# Nanobody mutations against a RelE/ParE family toxin

The target is a type II toxin-antitoxin system RelE/ParE family toxin from the Terrabacteria group.

Target sequence: MYEIIFYDTADGKCPVQDFLDSLDSKFLAKTLRTIDLLETNGPLLREPYSKPLENGIFELRTKHGSDINRVFYFFIIGQKIILTNGIIKKTNKTPKSAIDLAKKYKTDYEWRHRNEQL

Starting nanobody, numbered sequentially along the chain: QVQLVESGGGLVQAGGSLRLSCAASGFISNIINIAWYRQAPGKEREWVAAIIPRGGRIRYADSVKGRFTISRDNAKNTVYLQMNSLKPEDTAVYYCNVSEERGYGDYYDYWGQGTQVTVSA

Predicted starting complex, target first:
Amino acid sequence: MYEIIFYDTADGKCPVQDFLDSLDSKFLAKTLRTIDLLETNGPLLREPYSKPLENGIFELRTKHGSDINRVFYFFIIGQKIILTNGIIKKTNKTPKSAIDLAKKYKTDYEWRHRNEQL
Amino acid sequence: QVQLVESGGGLVQAGGSLRLSCAASGFISNIINIAWYRQAPGKEREWVAAIIPRGGRIRYADSVKGRFTISRDNAKNTVYLQMNSLKPEDTAVYYCNVSEERGYGDYYDYWGQGTQVTVSA
């Protein structure tokens, strides 16, 4: 079982929480269920639910009708998973800008937590 | 098999109240979302309110916040929509919806037949 942590920006905003708050109830319910599956399976989670991208970034995928949302995440030591940001696209193609944002957030998280022990 | 049956609709004057009920005819084992929707003539069905059992989350459409309250009685397999301060714009057929997860990624939606709510000026 992994610990799910939402990334916060340095000024206190939480992009994943903002994303979840934007979803309709049914899409939110399905997204929360997919996050539970990630919590349970951690690195064992595979397609169609999870896809590795680049630089240690993964995408968590939730389908609702013709829409697919994607929540980006990375692993840290101690069986922890950091969720960085989320998007909705009708296509299967993940925009490069969303991946770049996830990398930026990963770098920010790692730098701000560089002195923490397990 | 399992059917949802709405009741409690009717004709009411603006400013009045109604309480809708939705009863399930059988057991639904893994409910992820419980919702009310409504559809006015010539309009698309729109979401009104929901309960997400995970974390006890309750959500409302902006148009009904502060006037409508969704609630659930698990022992009776019944969900309610208390509608207060009704407006003519609330006139619609109201539908109960329950979303069940049958296997991961395998979701099934139960829908009721609807109950008419008419709000006169």

Every structure and outcome here is a computer prediction, and none is a lab measurement.

## 1. R54K+R57N+E101S

In the binder's CDR2, Arg54 and Arg57 both rest against target Leu32, and Arg54 forms a salt bridge with target Asp36. Glu101 in CDR3 pairs with target Arg33. The triple mutant's predicted affinity sinks far below that of the starting design, which remains the incumbent.

Lys54 keeps the bridge, but Asn57 hardly reaches Leu32, and Ser101 offers Arg33 a hydrogen bond in place of a charge pair. Less hydrophobic cover and weaker electrostatics could both contribute.

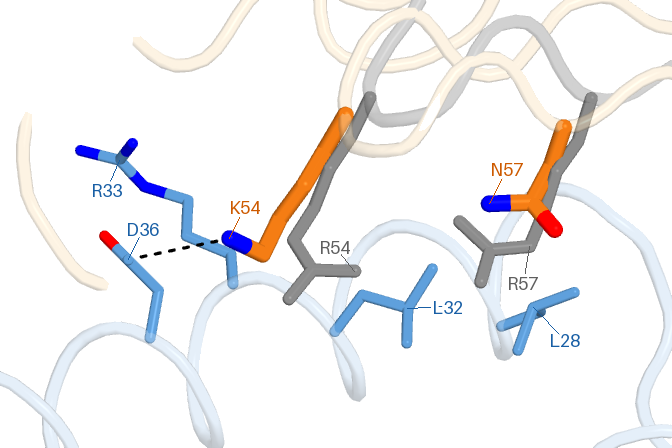
R54K and R57N near target Leu28, Leu32, Arg33 and Asp36, with old side chains in gray, new ones in orange and target residues in blue. Throughout, dashed lines are the polar contacts of just the one model drawn; the text counts only contacts that most of the models share.

## 2. D109Q

Binder Asp109, in CDR3, makes a salt bridge with target Lys26. Introducing D109Q decreases the predicted affinity, so Asp stays.

Gln109 still hydrogen-bonds to the lysine, but a neutral amide is probably a poorer partner than a carboxylate. Binder Arg59 also loses its hydrogen bonds to the target backbone at Asp21 and Leu23.

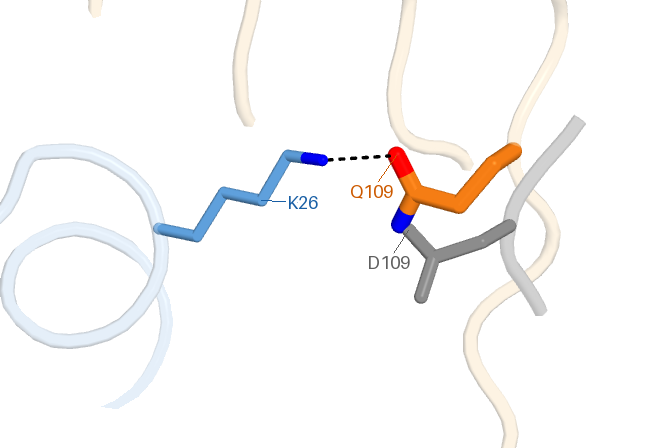
D109Q beside target Lys26.

## 3. N97Q

Binder Asn97 hydrogen-bonds to the same target Lys26. Introduced into the incumbent, N97Q produces about no net change in modelled binding and is not kept.

The longer amide only grazes the lysine, and framework Trp47 loses its hydrogen bond to target Ser25. Neither bond appears essential here.

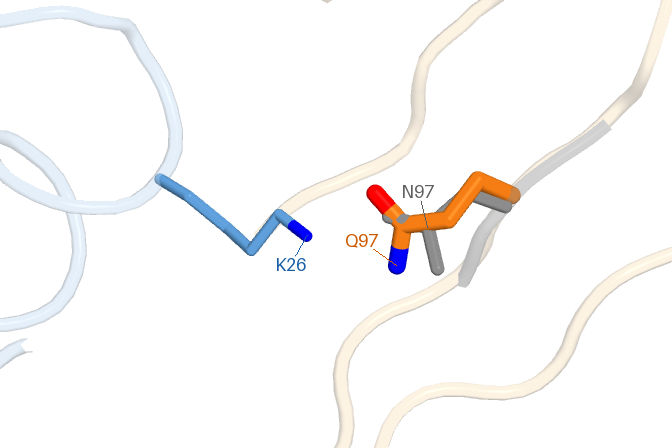
N97Q beside target Lys26.

## 4. I52Y+R57W+Y108E

In CDR2, Ile52 lies against target Ser25, Leu28 and Ala29, and Arg57 against Leu32. CDR3's Tyr108 has no steady contact. After these mutations, the predicted affinity is higher, and the mutant becomes the incumbent.

The pose shifts. Tyr52 hydrogen-bonds to the side chain and backbone of Ser25 and extends to Leu32, while Trp57 spreads over target Phe6, Gln17, Leu20, Leu28 and Leu32. Binder Arg54 and Arg59 gain salt bridges to target Glu39 and Asp21, respectively, though Arg59 gives up its backbone bonds. Glu108 stays clear of the target. Burying a hydrophobic patch under aromatic rings is the likely benefit, but this mutant cannot divide the credit.

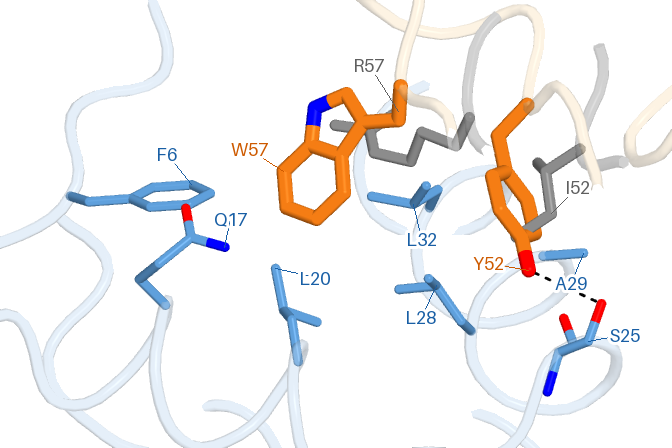
I52Y and R57W with target Phe6, Gln17, Leu20, Ser25, Leu28, Ala29 and Leu32.

## 5. N30L+I32Q+R54P

In CDR1, Asn30 brushes target Arg33, and Ile32 sits against Ala29, Lys30 and Arg33. Binder Arg54 lies along target Leu32 and Ile35 and bridges to Asp36 and Glu39. N30L+I32Q+R54P is expected to lower affinity sharply and is dropped.

No reliable pose emerges, so there are no new contacts to read. Proline could distort CDR2, and glutamine may suit Ile32's nonpolar niche poorly.

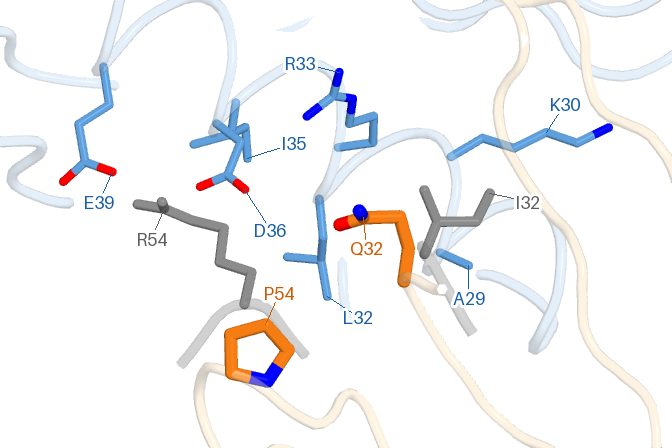
R54P and I32Q laid onto the incumbent's pose, near target Ala29, Lys30, Leu32, Arg33, Ile35, Asp36 and Glu39.

## 6. D109N

Binder Asp109 still pairs with target Lys26, and asparagine is its neutral counterpart. The D109N variant's affinity probably falls far below the incumbent's, and Asp is retained.

The complex cannot be placed with confidence. Since Asn preserves the size and Gln also fared worse, the negative charge is probably what matters.

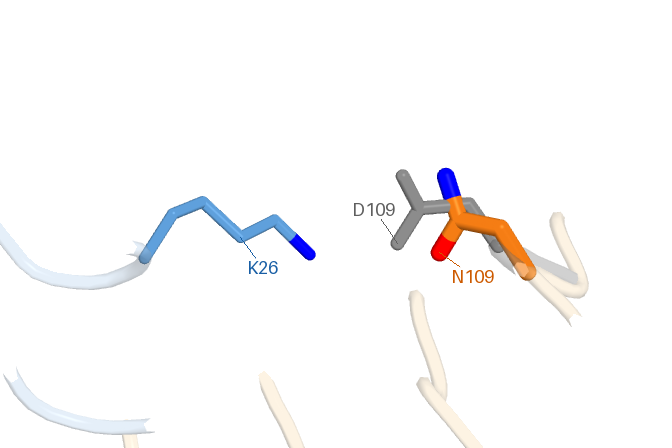
D109N laid onto the incumbent's pose beside target Lys26.

## 7. R59K+G105S+D109S

CDR2's Arg59 bridges to target Asp21 and touches Leu28. In CDR3, Gly105 skims target Lys63 and Asp109 pairs with Lys26. Introducing these mutations greatly decreases the predicted affinity, and none is kept.

Lys59 preserves the arginine's contacts and Ser105 settles against Lys63, displacing, perhaps, binder Tyr104, which loses that contact. Ser109 only hydrogen-bonds to Lys26, and binder Ser99 loses its own bond there. The missing charge is a plausible culprit, though it is not isolated here.

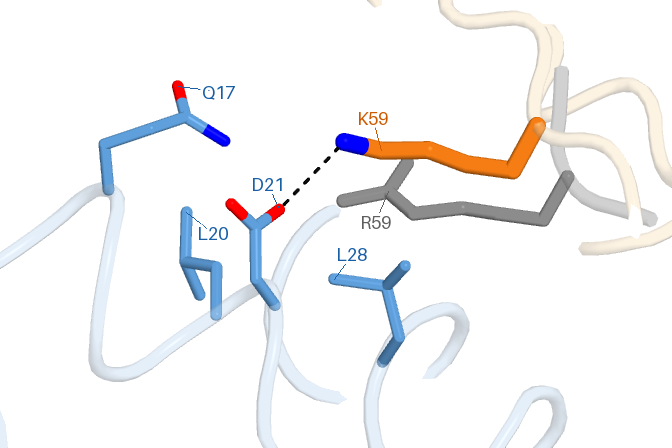
R59K near target Gln17, Leu20, Asp21 and Leu28.

## 8. N30S

Binder Asn30 makes only glancing contact with target Arg33. Placed in the incumbent, N30S produces essentially no change in predicted binding, so Asn stays.

Ser30 gains a hydrogen bond to Arg33. At the edge of the interface, such a bond may be worth little more than the bonds to water it replaces.

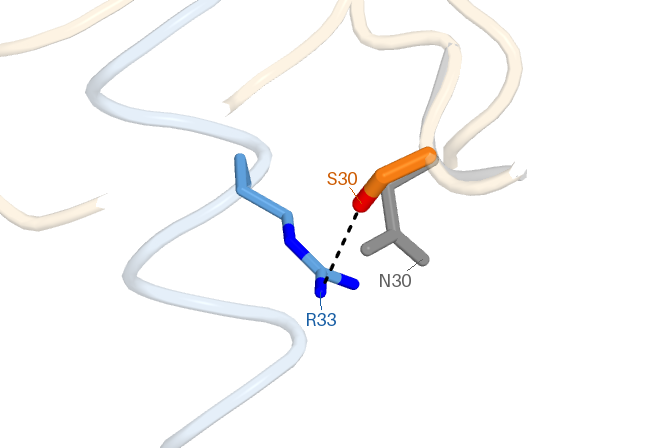
N30S beside target Arg33.

## 9. Y52I+R54K+Y104F

Binder Tyr52 bonds to target Ser25 and covers Leu28, Ala29 and Leu32, while Arg54 pairs with Asp36 and Glu39. CDR3's Tyr104 nestles among target Pro48, Tyr49, Arg61 and Lys63, with a backbone hydrogen bond to Tyr49. After Y52I+R54K+Y104F, the computed affinity is lower, and the incumbent stands.

Ile52 loses the hydrogen bonds and Leu32, Lys54 holds only Asp36, and Phe104 moves to target Arg33, Leu37 and Tyr49. The contacts resemble those of the starting design, which suggests a slide back toward that pose.

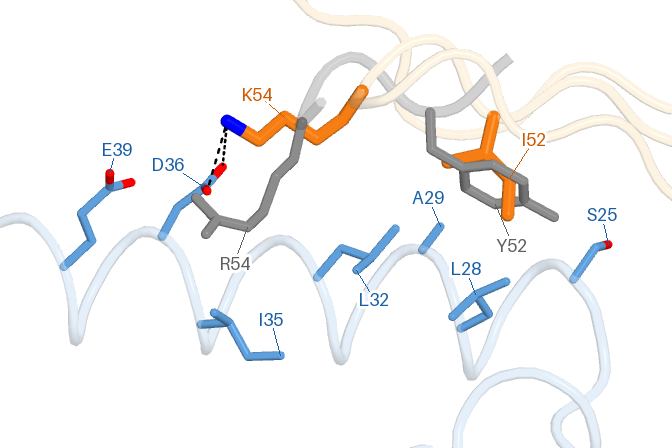
Y52I and R54K with target Ser25, Leu28, Ala29, Leu32, Ile35, Asp36 and Glu39.

## 10. Y52F+R54N+Y107S

Binder Tyr52 bonds to target Ser25, Arg54 reaches Asp36 and Glu39, and CDR3's Tyr107 leans on target Lys30. This combination is expected to lower affinity substantially and is discarded.

The prediction gives no trustworthy pose. The mutant removes a hydroxyl, a long charged side chain and an aromatic ring at once, and any of them could matter.

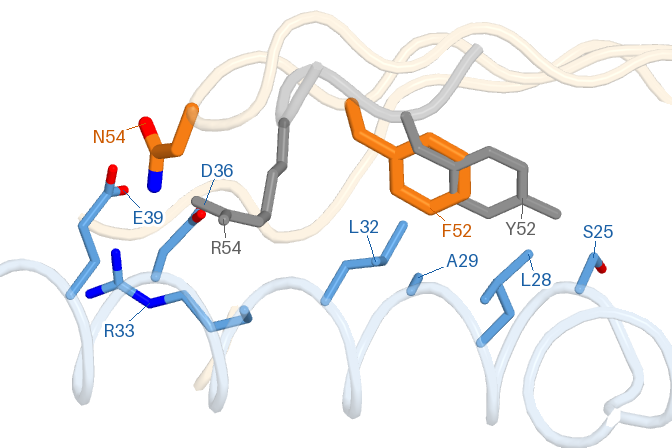
Y52F and R54N near target Ser25, Leu28, Ala29, Leu32, Arg33, Asp36 and Glu39.

## 11. Y52K

Binder Tyr52 lies on the target helix, across Ser25, Leu28, Ala29 and Leu32. The Y52K variant's affinity probably drops well below the incumbent's by a large margin, so Tyr remains.

The binding mode becomes uncertain. Lysine would put a charge on a largely nonpolar surface, in a helix already rich in positive residues, which probably explains the loss.

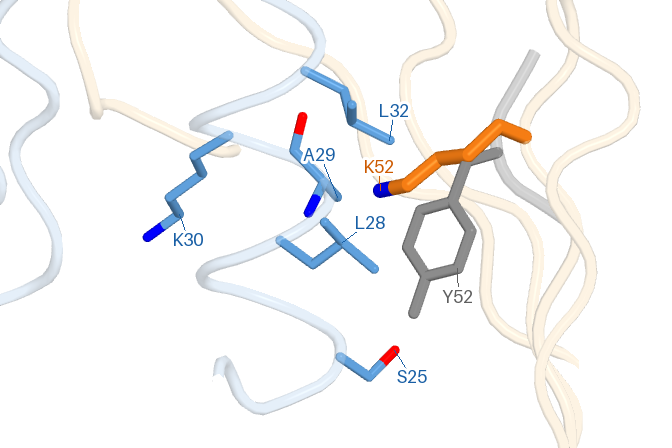
Y52K laid onto the incumbent's pose, near target Ser25, Leu28, Ala29, Lys30 and Leu32.

## 12. Y104E

Binder Tyr104 contacts target Pro48, Tyr49, Arg61 and Lys63. Introducing Y104E decreases the modelled affinity, and it is not adopted.

Glu104 finds no stable partner, despite the basic residues in that area. The site seems to reward a ring's broad surface more than a complementary charge.

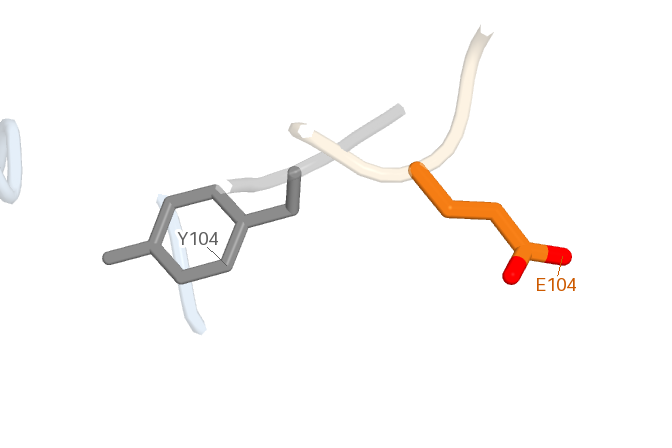
Y104E, with the old binder laid onto the new pose and no target residue close enough to be drawn.

## 13. R54I+Y107W+D109L

Binder Arg54 pairs with target Asp36 and Glu39, Tyr107 rests on Lys30, and Asp109 pairs with Lys26. Introduced into the incumbent, these mutations produce a large predicted loss in binding and are dropped.

No dependable pose is found. Leucine removes the charge at 109, which was costly even alone, so this says little about Ile54 or Trp107 individually.

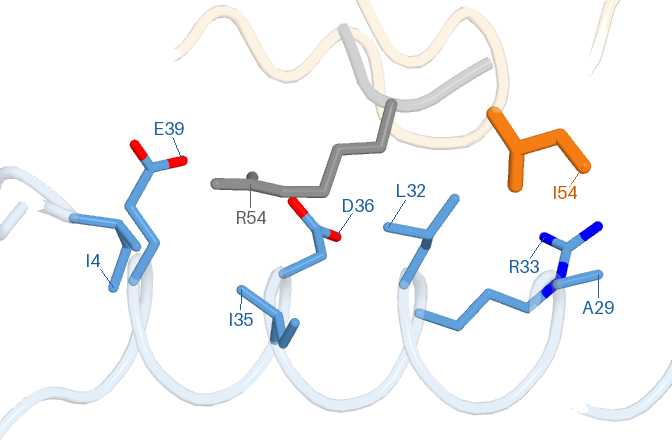
R54I near target Ile4, Ala29, Leu32, Arg33, Ile35, Asp36 and Glu39.

## 14. I32V

Binder Ile32 fits against target Ala29, Lys30 and Arg33. After I32V, the expected affinity is lower, and Ile is kept.

Valine touches the same residues, and binder Asn30 gains a hydrogen bond to Arg33. However, binder Tyr52 and Glu101 lose close packing with target Ser25 and Arg33, respectively. Removing a methyl group may loosen the fit around it.

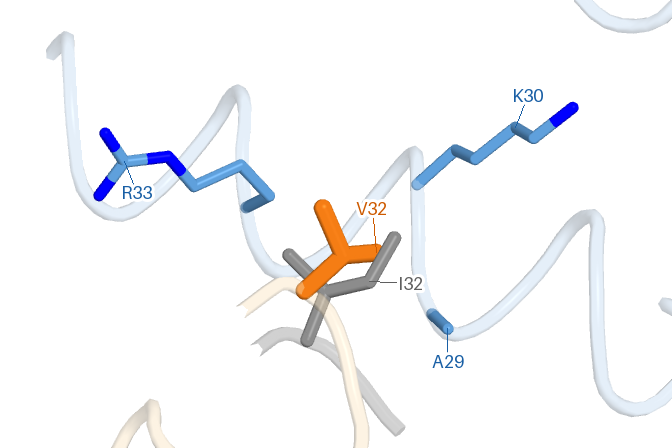
I32V with target Ala29, Lys30 and Arg33.

## 15. S99D

Ser99, in the binder's CDR3, hydrogen-bonds to target Lys26. S99D is expected to leave affinity about intact and is not carried forward.

Asp99 forms a salt bridge with Lys26, but binder Asp109 loses its own. The lysine appears simply to trade partners.

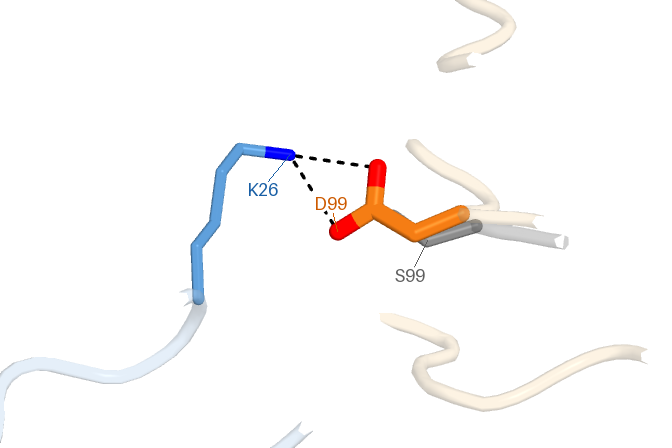
S99D beside target Lys26.

## 16. R54Y

Binder Arg54 lies along target Leu32 and Ile35, with salt bridges to Asp36 and Glu39. The R54Y variant's affinity probably rises above the incumbent's, and it takes over as incumbent.

Tyr54 lies against all of those residues and hydrogen-bonds to Glu39, although binder Tyr52 loses its bond to the backbone of target Ser25. The salt bridges are evidently dispensable here. A rigid ring may cover the helix better while its hydroxyl still serves the acid.

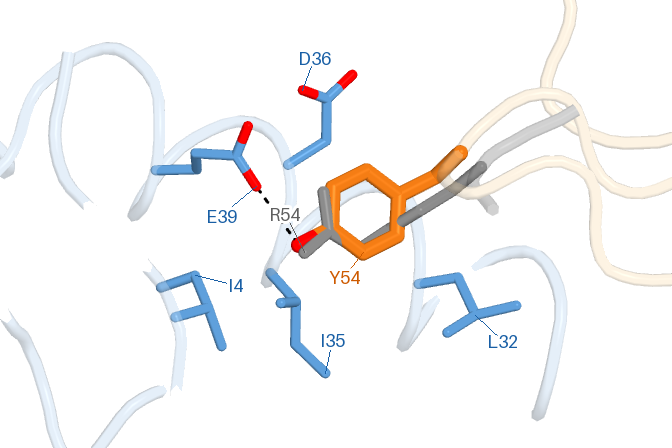
R54Y with target Ile4, Leu32, Ile35, Asp36 and Glu39.

## 17. N97E

Binder Asn97 hydrogen-bonds to target Lys26. Introducing N97E leaves the predicted affinity roughly unchanged, so Asn stays.

Glu97 makes a salt bridge with Lys26, while binder Tyr54 moves from target Ile35 and Glu39 toward Arg33. The changes may cancel, or the lysine may gain little from another acid.

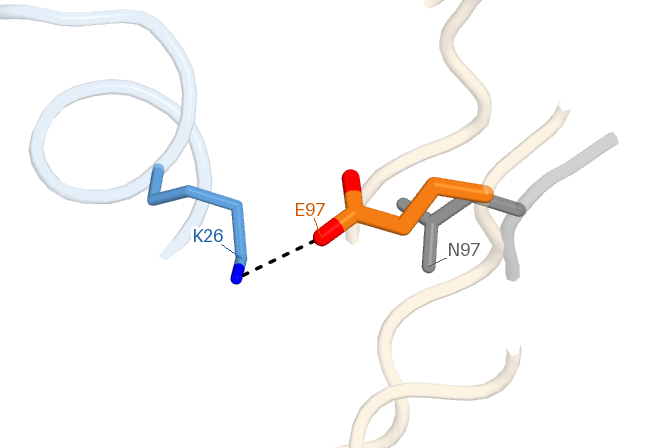
N97E beside target Lys26.

## 18. Y52I+S99E+G103S

Binder Tyr52 bonds to target Ser25 and covers Leu28, Ala29 and Leu32. In CDR3, Ser99 bonds to target Lys26 and Gly103 grazes Tyr49. Added to the incumbent, this set produces a loss in computed binding and is not kept.

Ile52 keeps the nonpolar contacts but loses Ser25, and binder Tyr54 loses its bond to target Glu39. Glu99 bridges to both Lys26 and Lys30, while Ser103 remains marginal. The new bridges apparently cannot make up for the losses in CDR2.

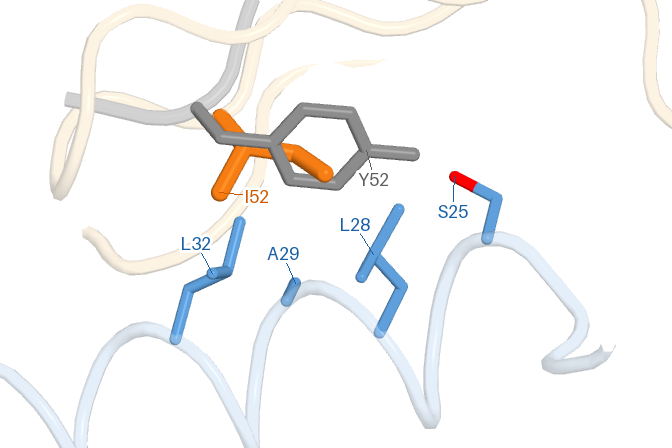
Y52I near target Ser25, Leu28, Ala29 and Leu32.

## 19. Y52I

Here binder Tyr52, with its bond to target Ser25 and its cover of Leu28, Ala29 and Leu32, changes alone. After Y52I, the predicted affinity is much lower, and the incumbent stands.

Ile52 retains the nonpolar contacts, but both it and binder Trp47 lack a hydrogen bond to Ser25. Tyrosine's bulk and hydroxyl probably help seat the neighboring residues too. The milder loss in mutant 18 suggests that S99E and G103S, taken together, partly compensate.

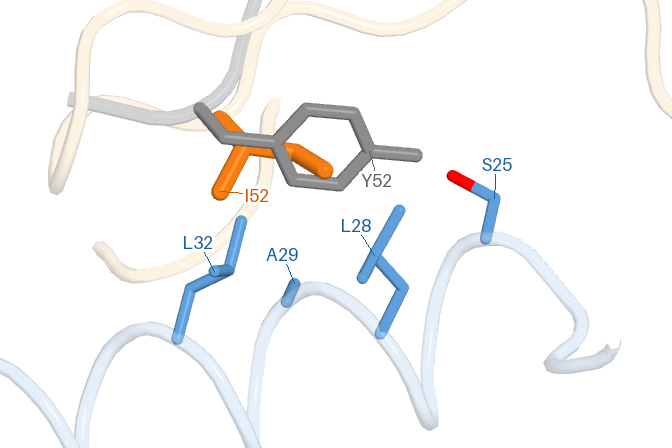
Y52I alone, with target Ser25, Leu28, Ala29 and Leu32.

## The resulting design

The best design is mutant 16, carrying I52Y+R54Y+R57W+Y108E. It is predicted to bind far better than the start, with a confidently modelled interface.

Final sequence: QVQLVESGGGLVQAGGSLRLSCAASGFISNIINIAWYRQAPGKEREWVAAIYPYGGWIRYADSVKGRFTISRDNAKNTVYLQMNSLKPEDTAVYYCNVSEERGYGDYEDYWGQGTQVTVSA

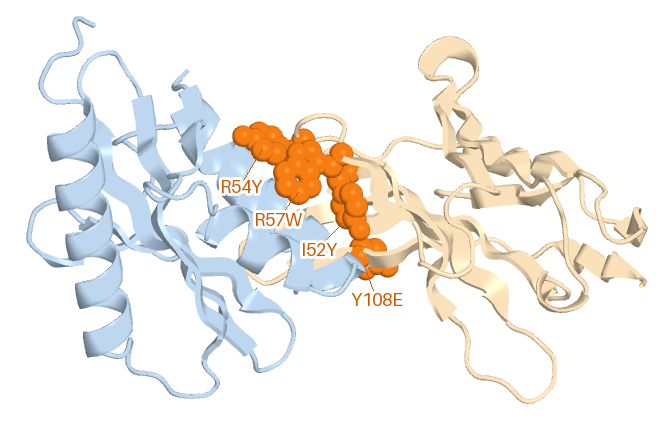
The final complex, with the target in pale blue, the binder in pale orange and side chains that differ from the start as orange spheres.

## What this target wants from a binder

The predictions favor an aromatic CDR2 over the target's hydrophobic face. Binder Tyr52 covers Leu28, Ala29 and Leu32 while bonding to Ser25, and Tyr54 runs from Leu32 to Glu39. Both are supported by single mutations. Trp57 reaches target Phe6, Leu20 and Leu32, though its contribution is never isolated, nor is that of the noncontacting Glu108.

Around that core, the predictions favor Asp at binder 109 for target Lys26, a full-sized Ile at 32 against Ala29, Lys30 and Arg33, and Tyr at 104 beside Pro48 and Tyr49. The salt bridges from binder Arg59 to target Asp21 and from Glu101 to Arg33, and Tyr107's contact with Lys30, are present but never tested alone.

The changes to avoid are neutralizing binder position 109, shrinking 32, putting Ile or Lys at 52, and replacing the ring at 104 with an acid. Extra polar contacts from positions 30, 97 or 99 bring no clear predicted gain on their own.